User: The target is a protein-tyrosine-phosphatase from the PVC group.

Target sequence: MPKKRILFLCTGNVCRSPMAEYLLRDRLGRDSGWDVESAGLSTCNGMPASGAAIIALRELNIDMKAHLSRPVSRELVDSASLIVVMTASHLTQLRAMYPLVVEKSFLLKSFTPNGRGGDVEDPIGASVEVYCGIRDEIEEALPELISFVKSLESE

Starting binder: GLSPAEERRKRELERLIRREIAKMPRRERERIPKAVYRAKHRLLRRFPEDARLLRYAAYEVLEELEAEA

Co-folded model of the target and the binder:
Amino acid sequence: MPKKRILFLCTGNVCRSPMAEYLLRDRLGRDSGWDVESAGLSTCNGMPASGAAIIALRELNIDMKAHLSRPVSRELVDSASLIVVMTASHLTQLRAMYPLVVEKSFLLKSFTPNGRGGDVEDPIGASVEVYCGIRDEIEEALPELISFVKSLESE
Amino acid sequence: GLSPAEERRKRELERLIRREIAKMPRRERERIPKAVYRAKHRLLRRFPEDARLLRYAAYEVLEELEAEA
Repeated sequence: MPKKRILFLCTGNVCRSPMAEYLLRDRLGRDSGWDVESAGLSTCNGMPASGAAIIALRELNIDMKAHLSRPVSRELVDSASLIVVMTASHLTQLRAMYPLVVEKSFLLKSFTPNGRGGDVEDPIGASVEVYCGIRDEIEEALPELISFVKSLESE
Repeated sequence: GLSPAEERRKRELERLIRREIAKMPRRERERIPKAVYRAKHRLLRRFPEDARLLRYAAYEVLEELEAEA
């Protein structure tokens, strides 16, 4: 069976979405049947992850130094099985660009306990401690997200 | 657009999506976007040839259920 793909999106693809990509990929493991990727709604190719994001993930022994930013594209959204965004504004922007993705696009924090929602705020320009807080917000959603995607594999 | 045959199949898939949602526990059914996505995915496994029409059908069911809520 072809691998299914999860695509994380944020604005710049240098902090929030690549942290989510690397955290989820690490939790799923190499043979999960899912590819995890990320992209940005307003960015260019080739930017490394922010230094603070790299430090925040290194605390969990996750190396994201190979990450390079890329803009979202029609090809990426069409090939994605599931699209997960960081803010309500991201969701609105994505759906305006690609209306049919509404059926497979979700706010990350809709996967937190009780499904209350909310935004993962942009930490740009902030301290490493703020980036660690953002990392922890993302991690809070991952157990429910993993449970959701694994439930799709069973009858 | 869709041909008349495709429209008929899409409407059939919409009904099947609603049937799959009805089988879910109340907790899952109440989370409408996830329930629709889950139902679409179950039908895609049974009818892989309908992948394109299932996207349209899921979109319509989601719009209808959100309007009803």

Advisor: Every structure and outcome here is a computed prediction, and none comes from a binding measurement.

User: The first round edits the binder's Lys34 to Tyr, Tyr37 to Phe, Arg38 to Ala and Tyr59 to Phe. What happens?

Advisor: The set is predicted to be deleterious, and no reliable complex emerges. Originally, Lys34, Tyr37 and Arg38, on the binder's third helix, all touch the target's Phe148 and hydrogen-bond to its Ser110, Ser81 and Ser151, respectively. Tyr59, on the fourth helix, rests against the target's Leu100 and Val102. Losing those hydrogen bonds may matter, but no single edit can be blamed.

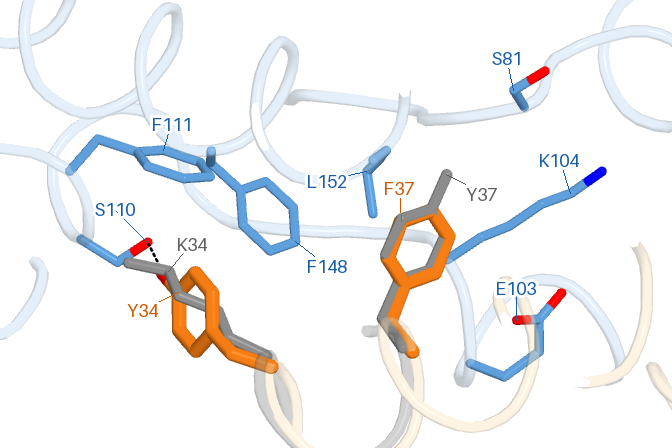
Tyr37 to Phe and Lys34 to Tyr near the target's Ser81, Ser110 and Phe148, with old side chains gray, new ones orange and target residues blue. Each close-up shows one of several predicted models, with close polar atoms joined by dashes; the text follows the consensus of the predictions, so the two can differ.

User: What about Lys34 to Gln alone?

Advisor: This is predicted to be strongly beneficial, and it becomes the template, the running best on which edits are made. Gln34 keeps lysine's contacts with the target's Phe106, Phe111, Phe148 and Ser110 backbone, and adds a second hydrogen bond to Ser110. An uncharged amide probably suits this aromatic patch better than a positive charge. Elsewhere, the binder's Glu63 gains a salt bridge with the target's Arg95.

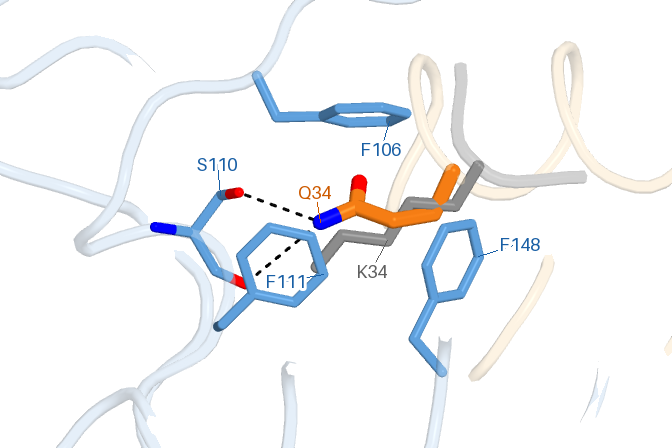
Lys34 to Gln beside the target's Phe106, Ser110, Phe111 and Phe148.

User: And Gln34 to Glu, Arg38 to Ala, His41 to Phe and Tyr59 to Phe?

Advisor: Together they are predicted to be strongly deleterious, leaving the binder's placement uncertain. Glu34 would bring a negative charge among the aromatic rings, and Ala38 cannot keep arginine's bonds to the target's Ser151 and Glu155. The ring swaps alter side chains that touch the target's Leu152 and Leu100.

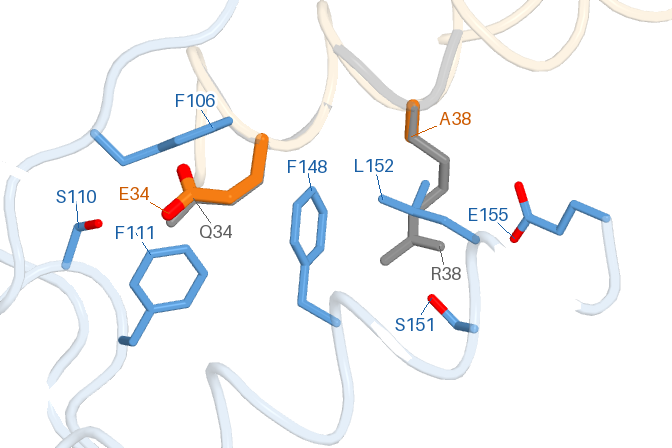
Gln34 to Glu and Arg38 to Ala, overlaid on the template's pose, near the target's Phe148, Ser151 and Glu155.

User: How about Arg31 to Asp, Gln34 to Leu, Tyr37 to Gln and Arg42 to Tyr?

Advisor: The combination is predicted to be highly deleterious, with no dependable binding mode. In the template, the binder's loop residue Arg31 pairs with the target's Glu144, and Arg42 with its Glu155. Both salt bridges become impossible, and Gln37 lacks the ring that covers the target's Leu82, Phe106, Phe148 and Leu152.

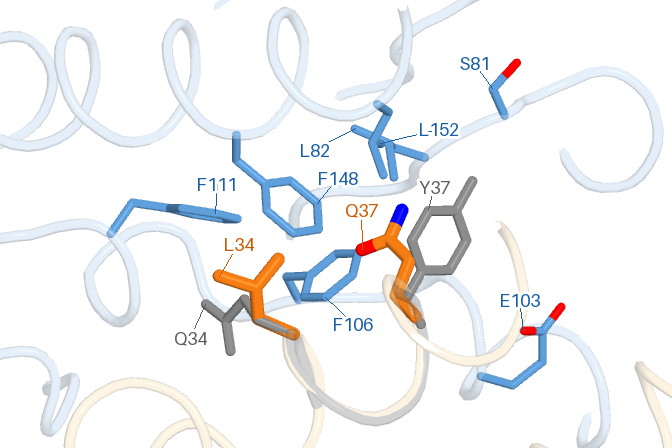
Tyr37 to Gln and Gln34 to Leu, overlaid on the template's pose, near the target's Leu82, Phe106 and Phe148.

User: What comes of Gln34 to Ile, Tyr37 to Ile, Leu62 to Phe and Glu63 to Tyr?

Advisor: These are predicted to be strongly deleterious, and the model finds no convincing arrangement. Isoleucine side chains cannot hydrogen-bond to the target's Ser110 or Ser81, Phe62 adds bulk beside its Val102, and Tyr63 gives up the charge facing its Arg95. Extra hydrophobicity apparently does not compensate.

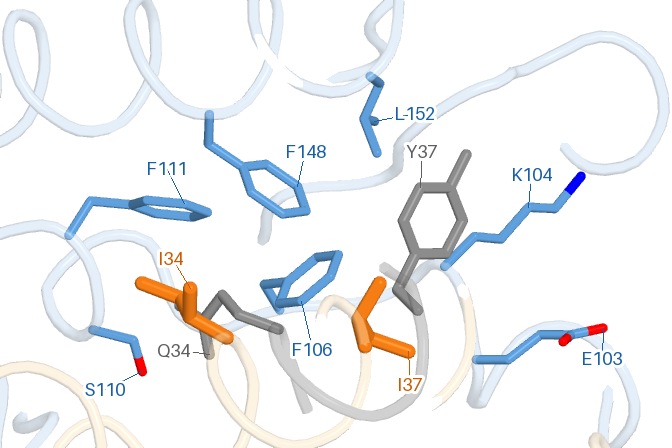
Tyr37 to Ile and Gln34 to Ile near the target's Phe106, Phe111 and Phe148.

User: And Pro33 to Trp with Gln34 to Trp?

Advisor: The pair is predicted to be very deleterious, with no trustworthy complex. Both original residues lie against the target's Phe106, where two bulky indoles may simply not fit.

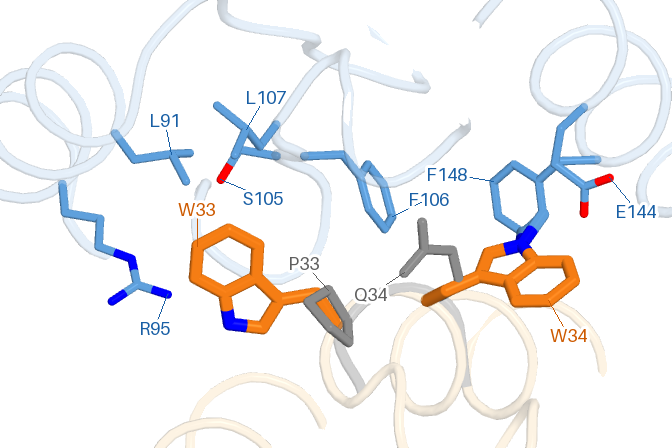
Gln34 to Trp and Pro33 to Trp near the target's Phe106 and Phe148.

User: What about Arg55 to Tyr and Leu62 to Arg, on the fourth helix?

Advisor: That is predicted to be deleterious. Tyr55 leans on the target's Leu100 and Glu103 but forfeits arginine's salt bridge with Glu103, a plausible cost. Arg62 keeps touching the target's Val102 and adds hydrogen bonds to the backbone there and at Ser105.

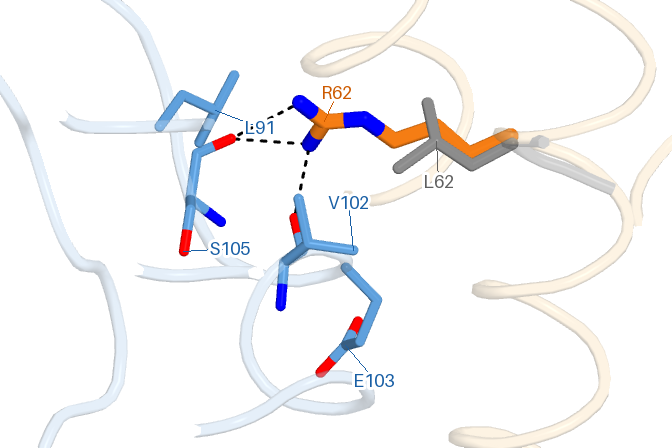
Leu62 to Arg near the target's Val102 and Ser105.

User: How do Arg31 to Gln and Leu62 to Ala fare?

Advisor: They are predicted to be strongly deleterious. Gln31 retains the hydrogen bond to the target's Ser110 backbone but loses those to Thr112 and Pro113, along with the Glu144 salt bridge. Ala62 seems too short to reach the target's Val102. Either change could be responsible.

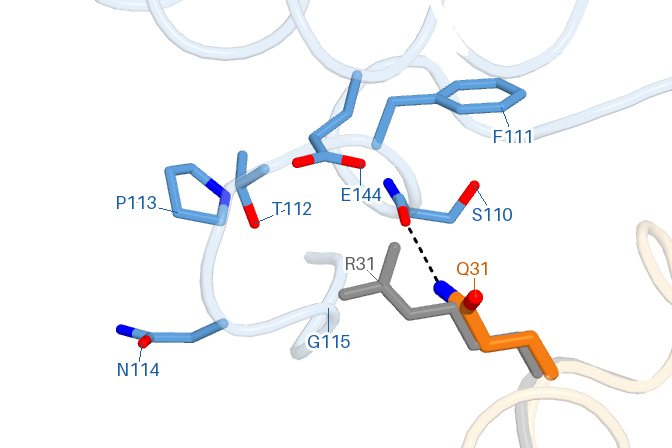
Arg31 to Gln near the target's Ser110, Thr112, Pro113 and Glu144.

User: And Arg31 to Trp, Gln34 to Glu, Tyr37 to Phe and Arg55 to His?

Advisor: This set is predicted to be highly deleterious and yields no reliable placement. It removes the arginines paired with the target's Glu144 and Glu103 and the hydroxyl bonded to its Ser81, while adding an acid beside its phenylalanines.

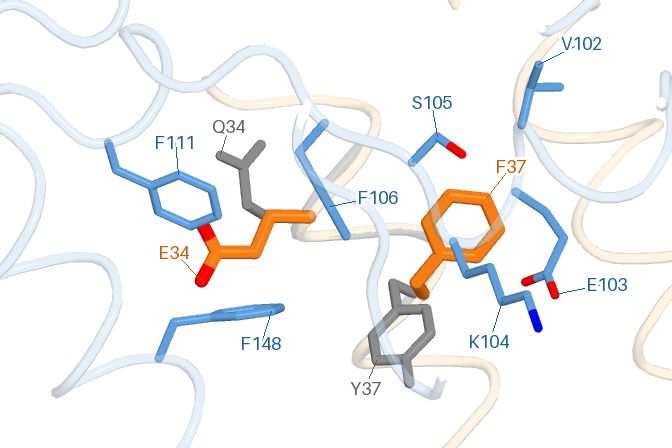
Tyr37 to Phe and Gln34 to Glu, overlaid on the template's pose, near the target's Phe106, Phe111 and Phe148.

User: What does Arg55 to Tyr do by itself?

Advisor: Alone, it is predicted to be strongly deleterious. Tyr55 hydrogen-bonds to the target's Leu100 backbone, but the Glu103 salt bridge disappears, and the binder's Tyr56 and Tyr59 both lose contact with Leu100. The new ring may displace its neighbors. The milder loss alongside Arg62 suggests that residue partly compensates.

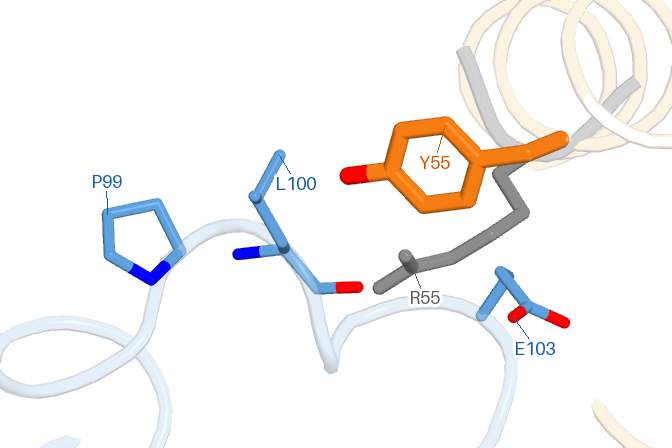
Arg55 to Tyr near the target's Pro99, Leu100 and Glu103.

User: How about Arg31 to Lys with Arg45 to Lys?

Advisor: The pair is predicted to be beneficial, and both enter the template. Lys45, on the third helix, keeps arginine's contacts with the target's Glu155 and adds a hydrogen bond to its Leu152 backbone. Lys31 keeps only the bond to the target's Ser110 backbone, much as Gln31 does, though it remains positive. The contacts do not clearly explain the gain.

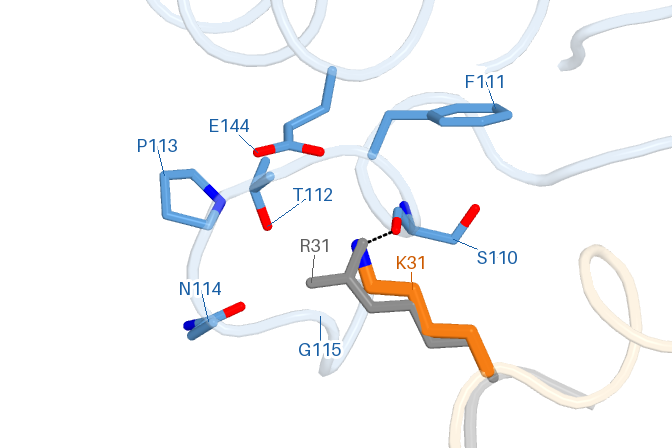
Arg31 to Lys near the target's Ser110, Thr112 and Glu144.

User: And Lys31 to Leu with Arg55 to Leu?

Advisor: These are predicted to be strongly deleterious. Leu31 loses the hydrogen bond and only grazes the target's Ser110 and Gly115. Leu55 rests against the target's Glu103, which Arg55 merely brushes in this template. Removing two positive charges near target glutamates may be the cost.

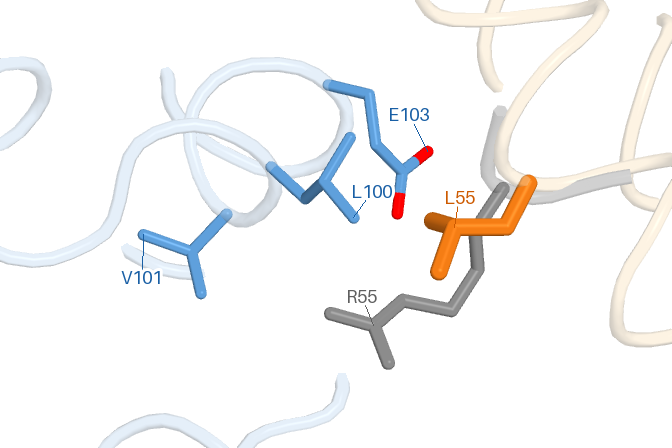
Arg55 to Leu near the target's Leu100, Val101 and Glu103.

User: What about Lys45 to Arg, Tyr59 to Arg, Leu62 to Val and Glu63 to Met?

Advisor: The group is predicted to be beneficial, and all four carry forward. Arg59 still lies along the target's Leu100 and Val102 and adds a hydrogen bond to its Pro99 backbone. Val62 sits against Val102, which leucine only skims in the previous template. Met63 gives up the salt bridge with the target's Arg95, but the binder's Glu66 takes it over. Arg45 keeps its Glu155 contacts. The credit cannot be divided among these edits.

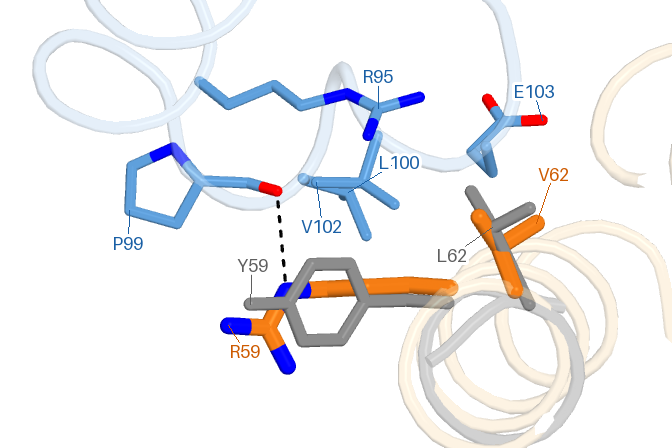
Tyr59 to Arg and Leu62 to Val near the target's Pro99, Leu100 and Val102.

User: And Arg55 to Ala?

Advisor: It is predicted to be deleterious. In this template, Arg55 touches the target's Leu100 and forms a salt bridge with its Glu103. Alanine keeps only a nonionic contact with Glu103, and the binder's Arg59 loses its bond to Pro99. Arginine seems worthwhile despite the target's positive Lys104 nearby.

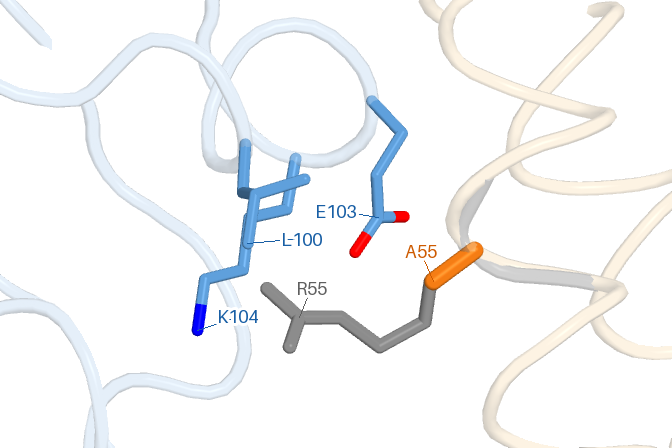
Arg55 to Ala near the target's Leu100, Glu103 and Lys104.

User: What happens with Ala58 to Glu?

Advisor: The edit is predicted to be strongly deleterious. Alanine, on the fourth helix, hardly meets the target's Glu103, whereas glutamate presses against it, probably causing repulsion. The binder's Lys40 loses its salt bridge with Glu103, although Arg59 gains one, and Tyr37 loses contact with the target's Leu82.

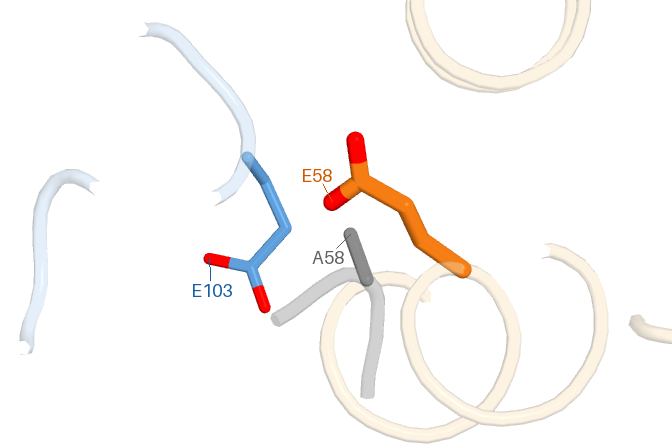
Ala58 to Glu beside the target's Glu103.

User: And Arg45 to Glu?

Advisor: This is predicted to be neutral, so the template stays. Glu45 abandons the target's Glu155 and only brushes its Ser154, while the binder's His41 gains a hydrogen bond to the Leu152 backbone. Contacts with the target's very end appear dispensable.

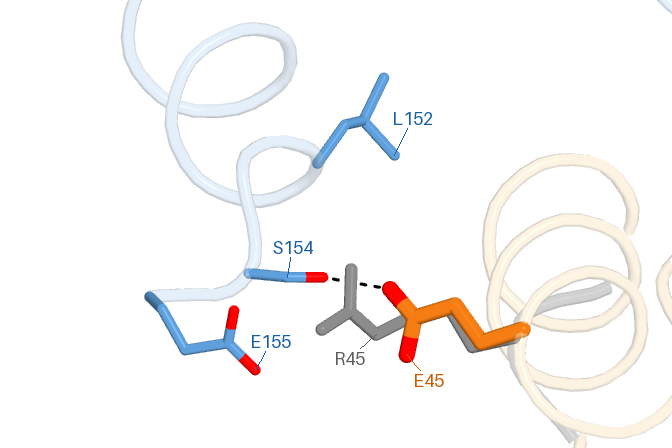
Arg45 to Glu near the target's Leu152, Ser154 and Glu155.

User: How about Arg45 to Lys, Arg55 to Lys, Ala58 to Asn and Arg59 to Asn?

Advisor: Together they are predicted to be deleterious. Lys45 keeps the same contacts, Asn58 touches the target's Glu103, and Asn59 hydrogen-bonds to its backbone at Pro99, Leu100 and Glu103. Lys55, however, scarcely reaches Glu103, and losing that salt bridge may outweigh the new bonds.

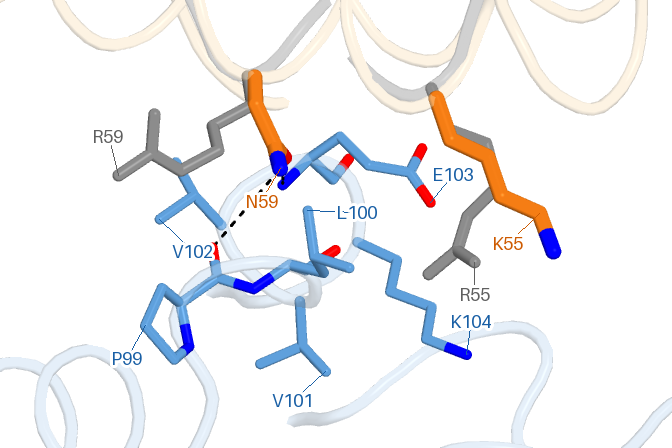
Arg59 to Asn and Arg55 to Lys near the target's Pro99, Leu100 and Glu103.

User: What about Lys10 to Arg, Gln34 to Asp, Tyr37 to Phe and Arg59 to Trp?

Advisor: These are predicted to be highly deleterious, with no credible complex. Lys10, on the binder's first helix, makes no lasting target contact, so the other edits are likelier causes. Asp34 puts a short acid by the target's phenylalanines, Phe37 cannot bond to its Ser81, and Trp59 adds bulk near its Pro99.

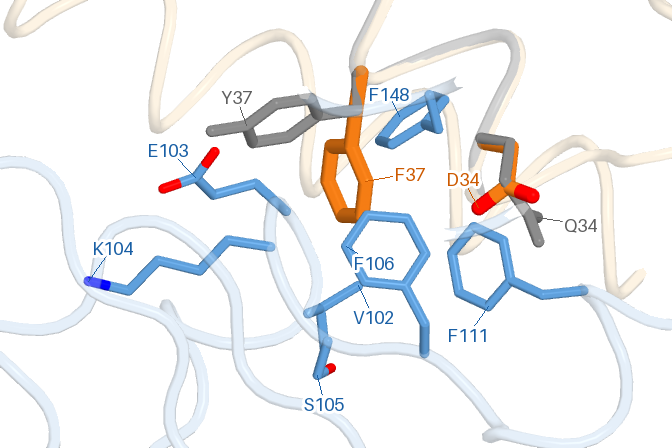
Tyr37 to Phe and Gln34 to Asp, overlaid on the template's pose, near the target's Phe106, Phe111 and Phe148.

User: And Tyr56 to Phe with Arg59 to Gln?

Advisor: The pair is predicted to be deleterious. Phe56 still touches the target's Leu100, and Gln59 preserves arginine's contacts with Pro99, Leu100 and Val102. The binder's Arg55 no longer lies against Leu100 and Glu103, so the cost may be indirect.

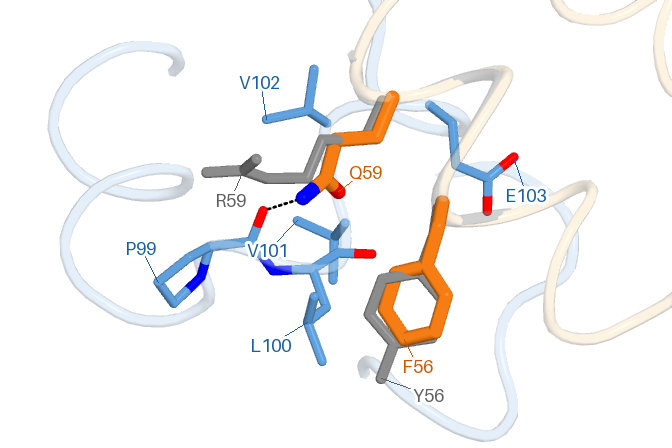
Arg59 to Gln and Tyr56 to Phe near the target's Pro99, Leu100 and Val102.

User: Which design is best overall?

Advisor: The template from round thirteen is predicted to be far better than the start, with a confidently modelled interface. It carries Lys31, Gln34, Arg59, Val62 and Met63.

Final binder: GLSPAEERRKRELERLIRREIAKMPRREREKIPQAVYRAKHRLLRRFPEDARLLRYAAREVVMELEAEA

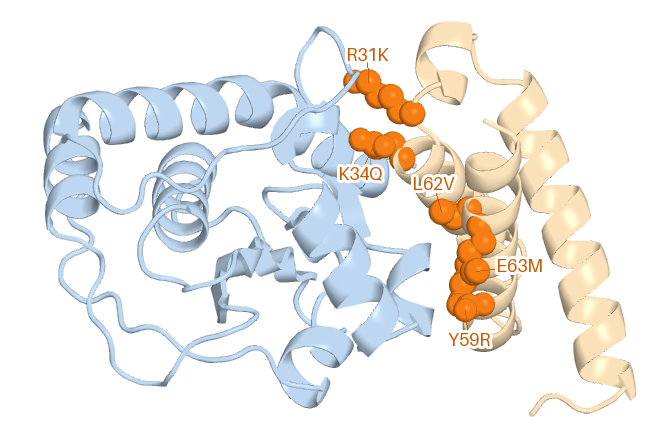
The final complex, with the target pale blue, the binder pale orange and side chains that differ from the start as orange spheres.

User: What does this target want from a binder?

Advisor: The predictions favor two contact patches. On the binder's third helix, Gln34 provides an uncharged hydrogen-bond partner for the target's Ser110 amid Phe106, Phe111 and Phe148. Tyr37 covers the neighboring hydrophobic surface and bonds to the target's Ser81, though it is never edited alone. In the preceding loop, they favor a positive residue at 31, near the target's Glu144.

On the fourth helix, they favor Arg55, which joins the binder's Lys40 in pairing with the target's Glu103, and a small Ala58. Tyr56, Arg59 and Val62 cover the target's Pro99, Leu100 and Val102, with Glu66 facing its Arg95, although their individual contributions are not isolated. Position 45 tolerates either charge.

The predictions argue against glutamate at 58, tyrosine or alanine at 55, and combinations that replace Tyr37 or put acidic or hydrophobic side chains at 34.